The target is a galectin-related protein-like sequence from Dipnotetrapodomorpha, possibly a single domain of the full protein. Its site consists of beta strands and nearby loops, offering backbone hydrogen bonds, nonpolar patches and several lysines.

Target sequence: MAENGICENADVYKGAIPGGMKPAMKIVIIGLVQSNPKRFTVTLGNSTEQEVDIGFQLEVNFQEKVAIRNAKISGKWGLQEKNIPYFPFSPGDTFKMEIICEHQCLRVLVDRQKLCDFAHRVDMQTLTVLKINGDVQLTKVA

Starting minibinder, 63 residues: MKINVTIEKNKKGEYEVFGMVFDEEEEEYIVLPEIGPAKYAKTLKEAEKLAKELREKYEKVLQ

Structure prediction before any mutation:
Amino acid sequence: MAENGICENADVYKGAIPGGMKPAMKIVIIGLVQSNPKRFTVTLGNSTEQEVDIGFQLEVNFQEKVAIRNAKISGKWGLQEKNIPYFPFSPGDTFKMEIICEHQCLRVLVDRQKLCDFAHRVDMQTLTVLKINGDVQLTKVA
Amino acid sequence: MKINVTIEKNKKGEYEVFGMVFDEEEEEYIVLPEIGPAKYAKTLKEAEKLAKELREKYEKVLQ
Repeated sequence: MAENGICENADVYKGAIPGGMKPAMKIVIIGLVQSNPKRFTVTLGNSTEQEVDIGFQLEVNFQEKVAIRNAKISGKWGLQEKNIPYFPFSPGDTFKMEIICEHQCLRVLVDRQKLCDFAHRVDMQTLTVLKINGDVQLTKVA
Repeated sequence: MKINVTIEKNKKGEYEVFGMVFDEEEEEYIVLPEIGPAKYAKTLKEAEKLAKELREKYEKVLQ
């Protein structure tokens, strides 16, 4: 943690998905973007005592207005995917994110519009932990 | 609604306690504000106490 006012990626949420993701399964996240946001991340991974693999990370950067998707396997980040049709996040606004597991990919919707498809780079059943970090707050209803 | 609470030991030897809610009718995991970030304990016994408290909290919210 930084002591001199430099923000780190704050822990917002951690939850388990027993048995991992399966086709047709969906994760629903209703978030409120902070008023002066820098970034937030949503990750699906598999936690072990030796190494944490990240099978899917979506990193939202508000300054650059990008949503970068990647995976970290055996300690190494793979190829970044950046292409999105629109940037759906606004400071101070709520959003509804749905991460839908399909046979070939994770499909991400924001406010019921597709943001991206991310082809599986790991066995979907290893996606057993969801984490949310950064400049969002959670809410029950969008 | 099905409540899942997990205890995992991390690299520092601490026990992480965290949970998730699954809506069986909609077949979806729902991220609830009340769950929040993981809680930590130094012993398994403390972690089991935290897990019980977390489950009780979710049960109250979902009633």

All structures and binding outcomes here are computed, not measured. Each variant makes mutations in the running best, which at first is the starting binder.

Binder V31 lies against target Y13, I29 and L138 and shares a backbone hydrogen bond with V28. Does V31→I make this a weaker binder?

Result: No, predicted binding is about unchanged, and valine stays. Isoleucine also reaches target L130, and binder E8 meets target T48, but backbone bonds to target V28 and K14 disappear. The gains and losses may cancel.

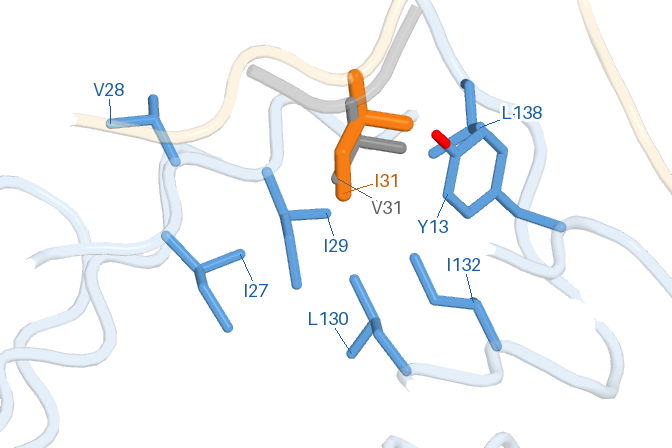
V31→I near target Y13, I29, L130 and L138, with the old side chain gray, the new one orange and target residues blue. Throughout, dashed lines are the polar contacts of just the one model drawn; only those that persist from model to model count as bonds in the text.

Binder E16 forms a salt bridge with target K14. Binder Y29 rests on target I17, P18, M25 and I27, and binder I30 grazes target V28. Would E16→K + Y29→M + I30→E bind any differently from the running best?

Result: Yes, more weakly in the prediction, so it is dropped. No reliable pose emerges. Charge repulsion at target K14 and loss of the aromatic ring are both plausible causes.

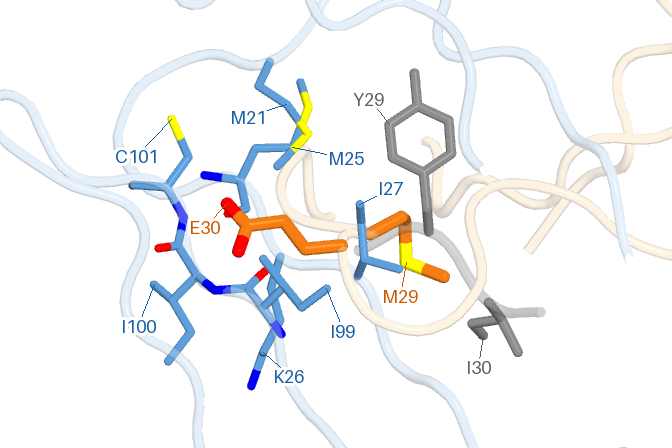
Y29→M and I30→E laid onto the earlier design's pose, near target M25, K26 and I27.

Binder I35, in a loop, leans on target Y13. Does I35→S undermine what the running best does well?

Result: No, it builds on it, with a large predicted gain, and is carried forward. Serine only brushes target Y13, so the contacts do not explain the gain. Perhaps a small polar residue lets the loop settle more easily.

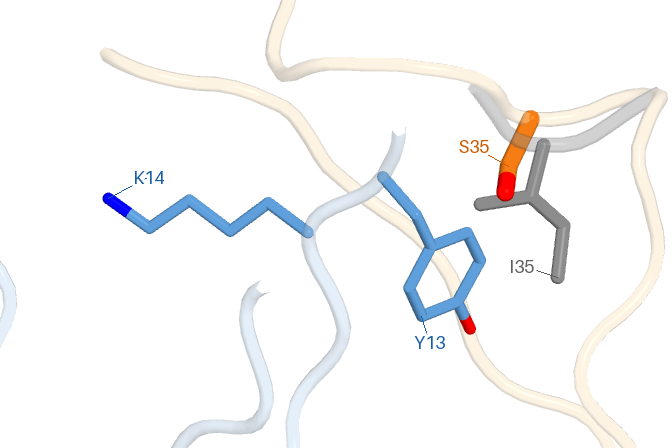
I35→S beside target Y13 and K14.

Binder I7 has no lasting target contact, K11 touches target E49, and binder V31 sits against target Y13, I29 and L138. Does I7→V + K11→E + V31→I reduce the binder's hold?

Result: Yes, the predicted hold is greatly reduced, and the variant is discarded. Binder E11 loses contact, while I31 adds target I27 and L130. Since V31→I was neutral earlier, repulsion from target E49 or altered packing around binder position 7 seems more likely.

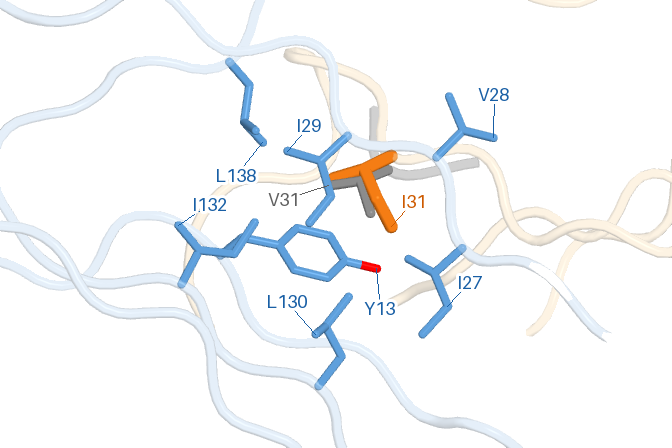
V31→I among target Y13, I27, I29, L130 and L138.

Binder N4 touches target P18, binder E16 pairs with target K14, and binder V61 grazes target K140. Does N4→D + E16→R + V61→T weaken the binder?

Result: Yes, predicted binding is far weaker, with no dependable pose, and the running best stands. Arginine may repel target K14, though the other mutations could contribute.

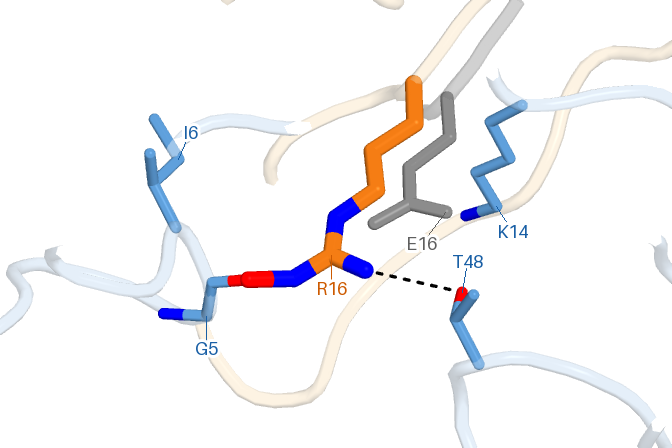
E16→R near target K14 and T48.

Binder E16 pairs with target K14, binder M20 covers target Y13, G15, A16 and L130, and binder Y29 lies in the patch around target I17. Would E16→D + M20→F + Y29→F change binding?

Result: Yes, it is predicted to be far weaker, and the variant is dropped. Its placement is uncertain. A shorter acid, a stiffer nonpolar group or a missing hydroxyl could each spoil the fit.

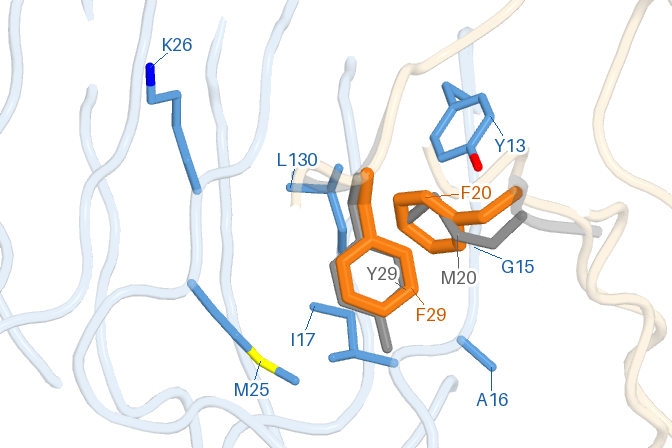
Y29→F and M20→F near target Y13, I17, M25 and L130.

Binder E16 reaches from a strand to the positive charge of target K14. Does E16→A undermine the running best?

Result: Yes, predicted binding falls, so glutamate stays. Alanine makes no persistent target contact. This lone mutation is the clearest sign that the salt bridge contributes.

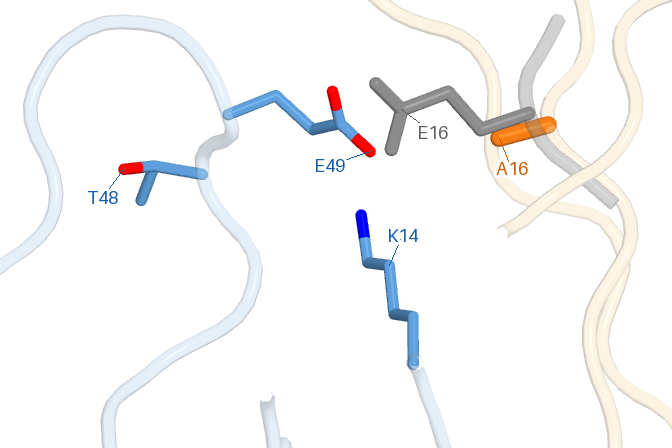
E16→A near target K14, T48 and E49.

Binder M20 covers the patch around target Y13, binder P33 meets target L138, T139 and K140, and binder G36 bonds to the backbone of target K14. Does M20→H + P33→W + G36→S loosen the hold?

Result: Yes, the computed hold is much looser, and nothing is kept. No trustworthy pose is found. Histidine may be too polar here, and replacing proline and glycine may reshape the loop.

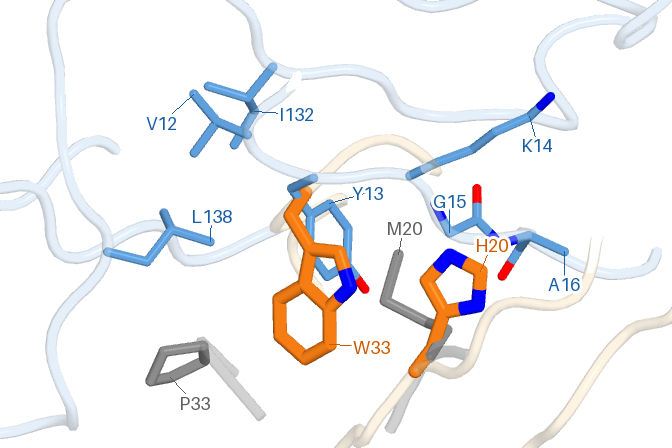
P33→W and M20→H laid onto the earlier design's pose, near target Y13, G15 and L138.

Binder N4 rests against target P18. Does N4→G make the binder weaker?

Result: No, predicted binding is essentially unchanged, and asparagine stays. Glycine gives up the contact, which suggests that it contributes little.

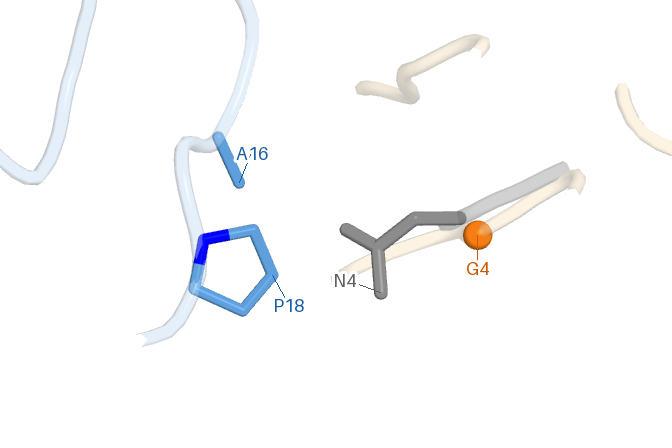
N4→G beside target A16 and P18.

Binder E27 grazes target K26, binder V31 contacts target Y13, I29 and L138, and binder L32 skims target Y13 and L138. Would E27→M + V31→A + L32→Y bind any differently?

Result: Yes, more strongly in the prediction, and it becomes the running best. Binder M27 lies on target M25 and bonds backbone to backbone with target K26. Binder A31 retains only target Y13 and the V28 backbone bond, while binder Y32 meets target K140. Longer strand pairing and new packing may help, but no single mutation can be credited.

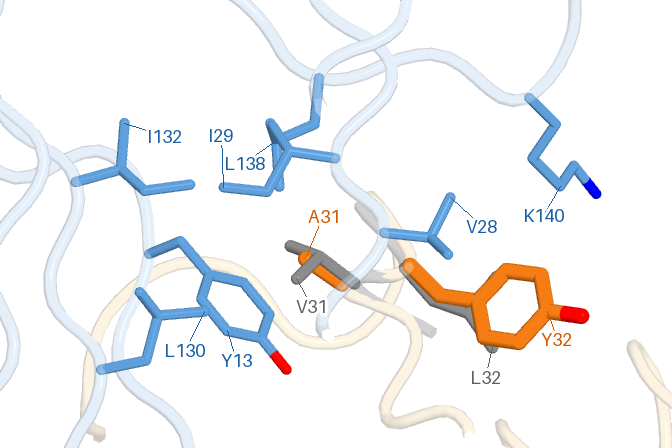
V31→A and L32→Y near target Y13, V28, L138 and K140.

Binder N4 touches target P18, and binder Y32 touches target K140. Binder Y29 both packs its ring and bonds to the backbone of target K26 and V28. Does N4→E + Y29→G + Y32→Q undermine the running best?

Result: Yes, severely in the prediction, so it is set aside. The pose is unresolved. Glycine at position 29 is a likely contributor, since it removes the ring and tends to destabilize strands.

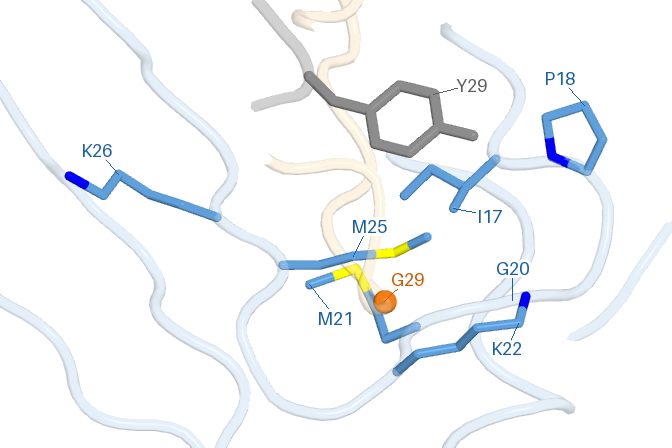
Y29→G laid onto the earlier design's pose, near target I17, P18, M25 and K26.

Binder V61, in the helix, just reaches target K140. Does V61→F reduce the hold?

Result: No, the predicted hold is about the same, and valine stays. Phenylalanine also only grazes the lysine, so its extra bulk appears to go unused.

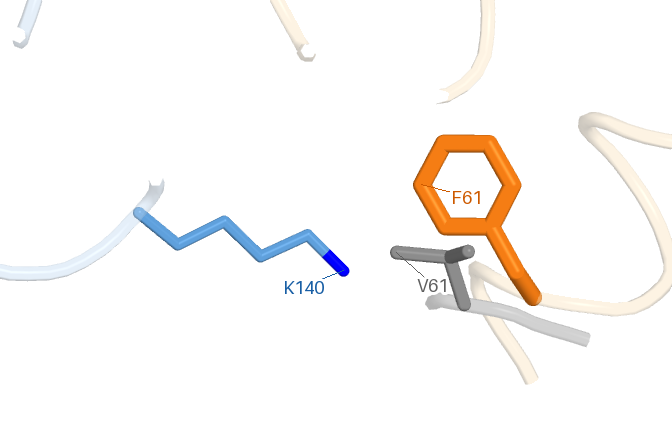
V61→F beside target K140.

Binder M20 covers the patch around target Y13, while binder M27 and Y29 both lie against target M25. Does M20→K + M27→Y + Y29→A weaken binding?

Result: Yes, predicted binding is far weaker, and the variant is dropped without a credible pose. Putting a charge on one nonpolar patch and removing a ring from another could both be costly.

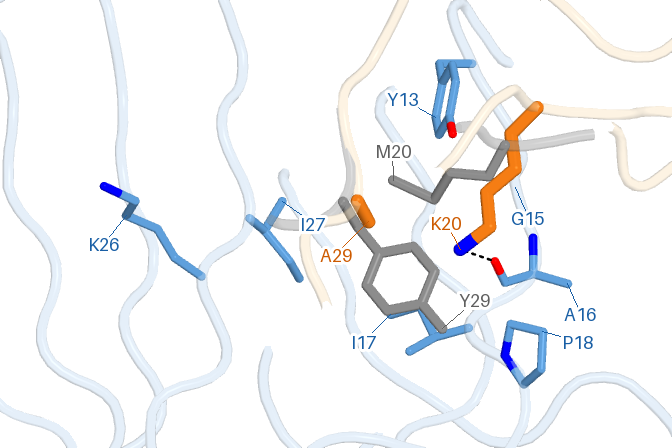
Y29→A and M20→K near target Y13, I17, P18 and I27.

Binder P37 sits against target D11 and V12. Would P37→R alter binding?

Result: Yes, it is predicted to be much weaker, so proline stays. Arginine touches the same residues but gains no salt bridge to target D11, and binder S35 loses contact with target Y13. Proline's rigidity may hold this loop in shape.

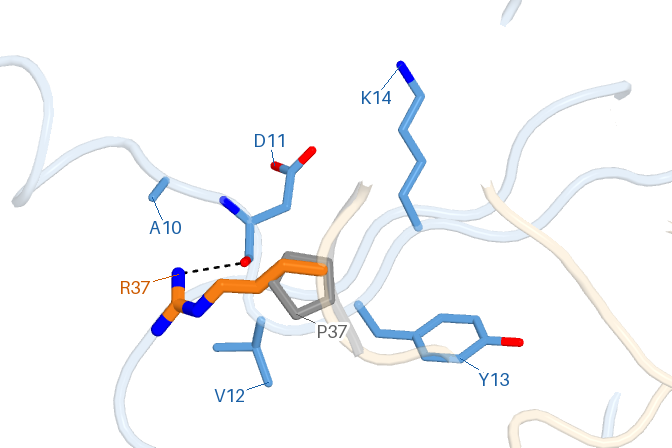
P37→R near target D11, V12 and Y13.

Binder T6 skims target A16, binder K11 now forms a salt bridge with target E51, and the backbone of binder G19 bonds to target Y13. Does T6→S + K11→V + G19→L undermine the running best?

Result: Yes, the predicted loss is large, and nothing is kept. The A16 and Y13 contacts of positions 6 and 19 persist, but the salt bridge goes. Binder F22, Y29 and S35 also lose packing against target M25, I27 and Y13 respectively, suggesting a wider shift, perhaps to accommodate leucine.

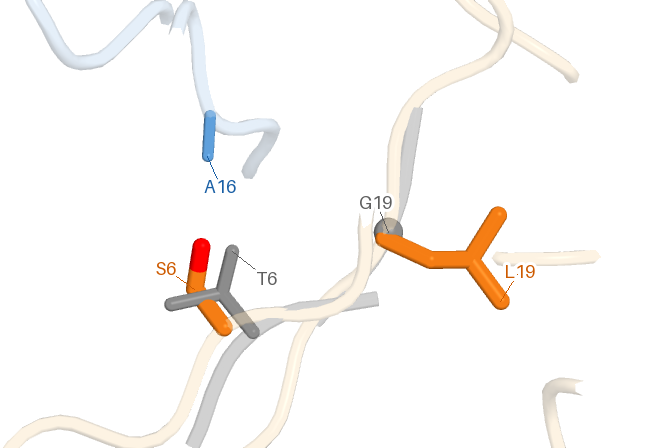
G19→L and T6→S near target A16.

Binder F18 lies across target K14, G15 and A16, binder G19 bonds to target Y13, and binder F22 touches target M25. Does F18→W + G19→M + F22→I loosen the hold?

Result: Yes, the predicted hold drops sharply, and the running best stands. No convincing pose results. Larger residues at 18 and 19 may crowd the close approach to the target strand.

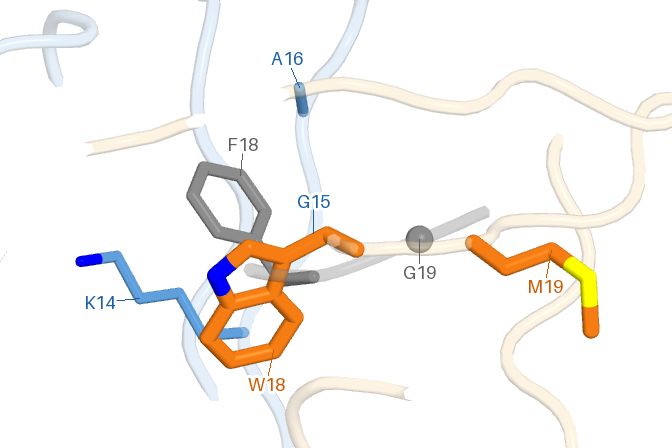
F18→W and G19→M beside target K14, G15 and A16.

Binder N4 touches target P18, while binder helix residues Y58 and V61 graze target Y13 and K140 respectively. Does N4→P + Y58→L + V61→F make this a weaker binder?

Result: No, it is predicted to be a stronger one, and all three mutations are kept. Binder P4 retains target P18, binder L58 has no lasting contact, and binder F61 settles against target K140. Binder F18 also gains target V129, and binder S35 trades packing on target Y13 for a hydrogen bond. V61→F alone was neutral, so the gain probably needs at least one of its companions.

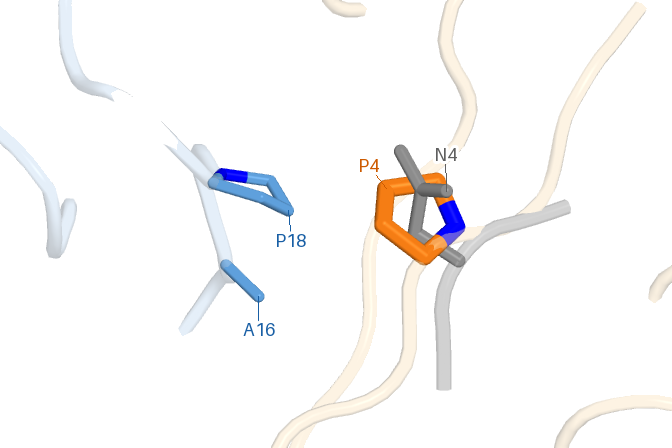
N4→P beside target A16 and P18.

This last variant is the overall best, predicted to bind far better than the start. It carries N4→P + E27→M + V31→A + L32→Y + I35→S + Y58→L + V61→F.

Final sequence: MKIPVTIEKNKKGEYEVFGMVFDEEEMEYIAYPESGPAKYAKTLKEAEKLAKELREKLEKFLQ

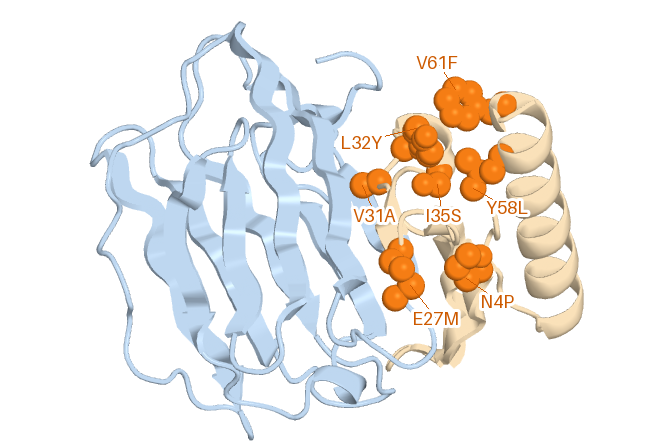
The final complex, with the target pale blue, the binder pale orange and side chains that differ from the start as orange spheres.

The predictions favor a binder that pairs with the target's backbone: binder positions 27, 29 and 31 with target K26 and V28, and binder G36 with target K14. Around these bonds they favor aromatic or nonpolar cover, with binder F18 over target K14 to A16, binder M20 on target Y13 and L130, and binder F22, M27 and Y29 around target M25. Support for these side chains comes from contacts and combined mutations, so their separate worth is uncertain.

Single mutations give firmer guidance, favoring binder glutamate at 16 opposite target K14, small polar serine over isoleucine at 35, and proline over arginine at 37. Binder positions 4 and 31 look more tolerant. The predictions argue against removing or reversing the charge at 16 and, less certainly, against bulk at 19, polar or charged residues at 20, and losing the tyrosine at 29.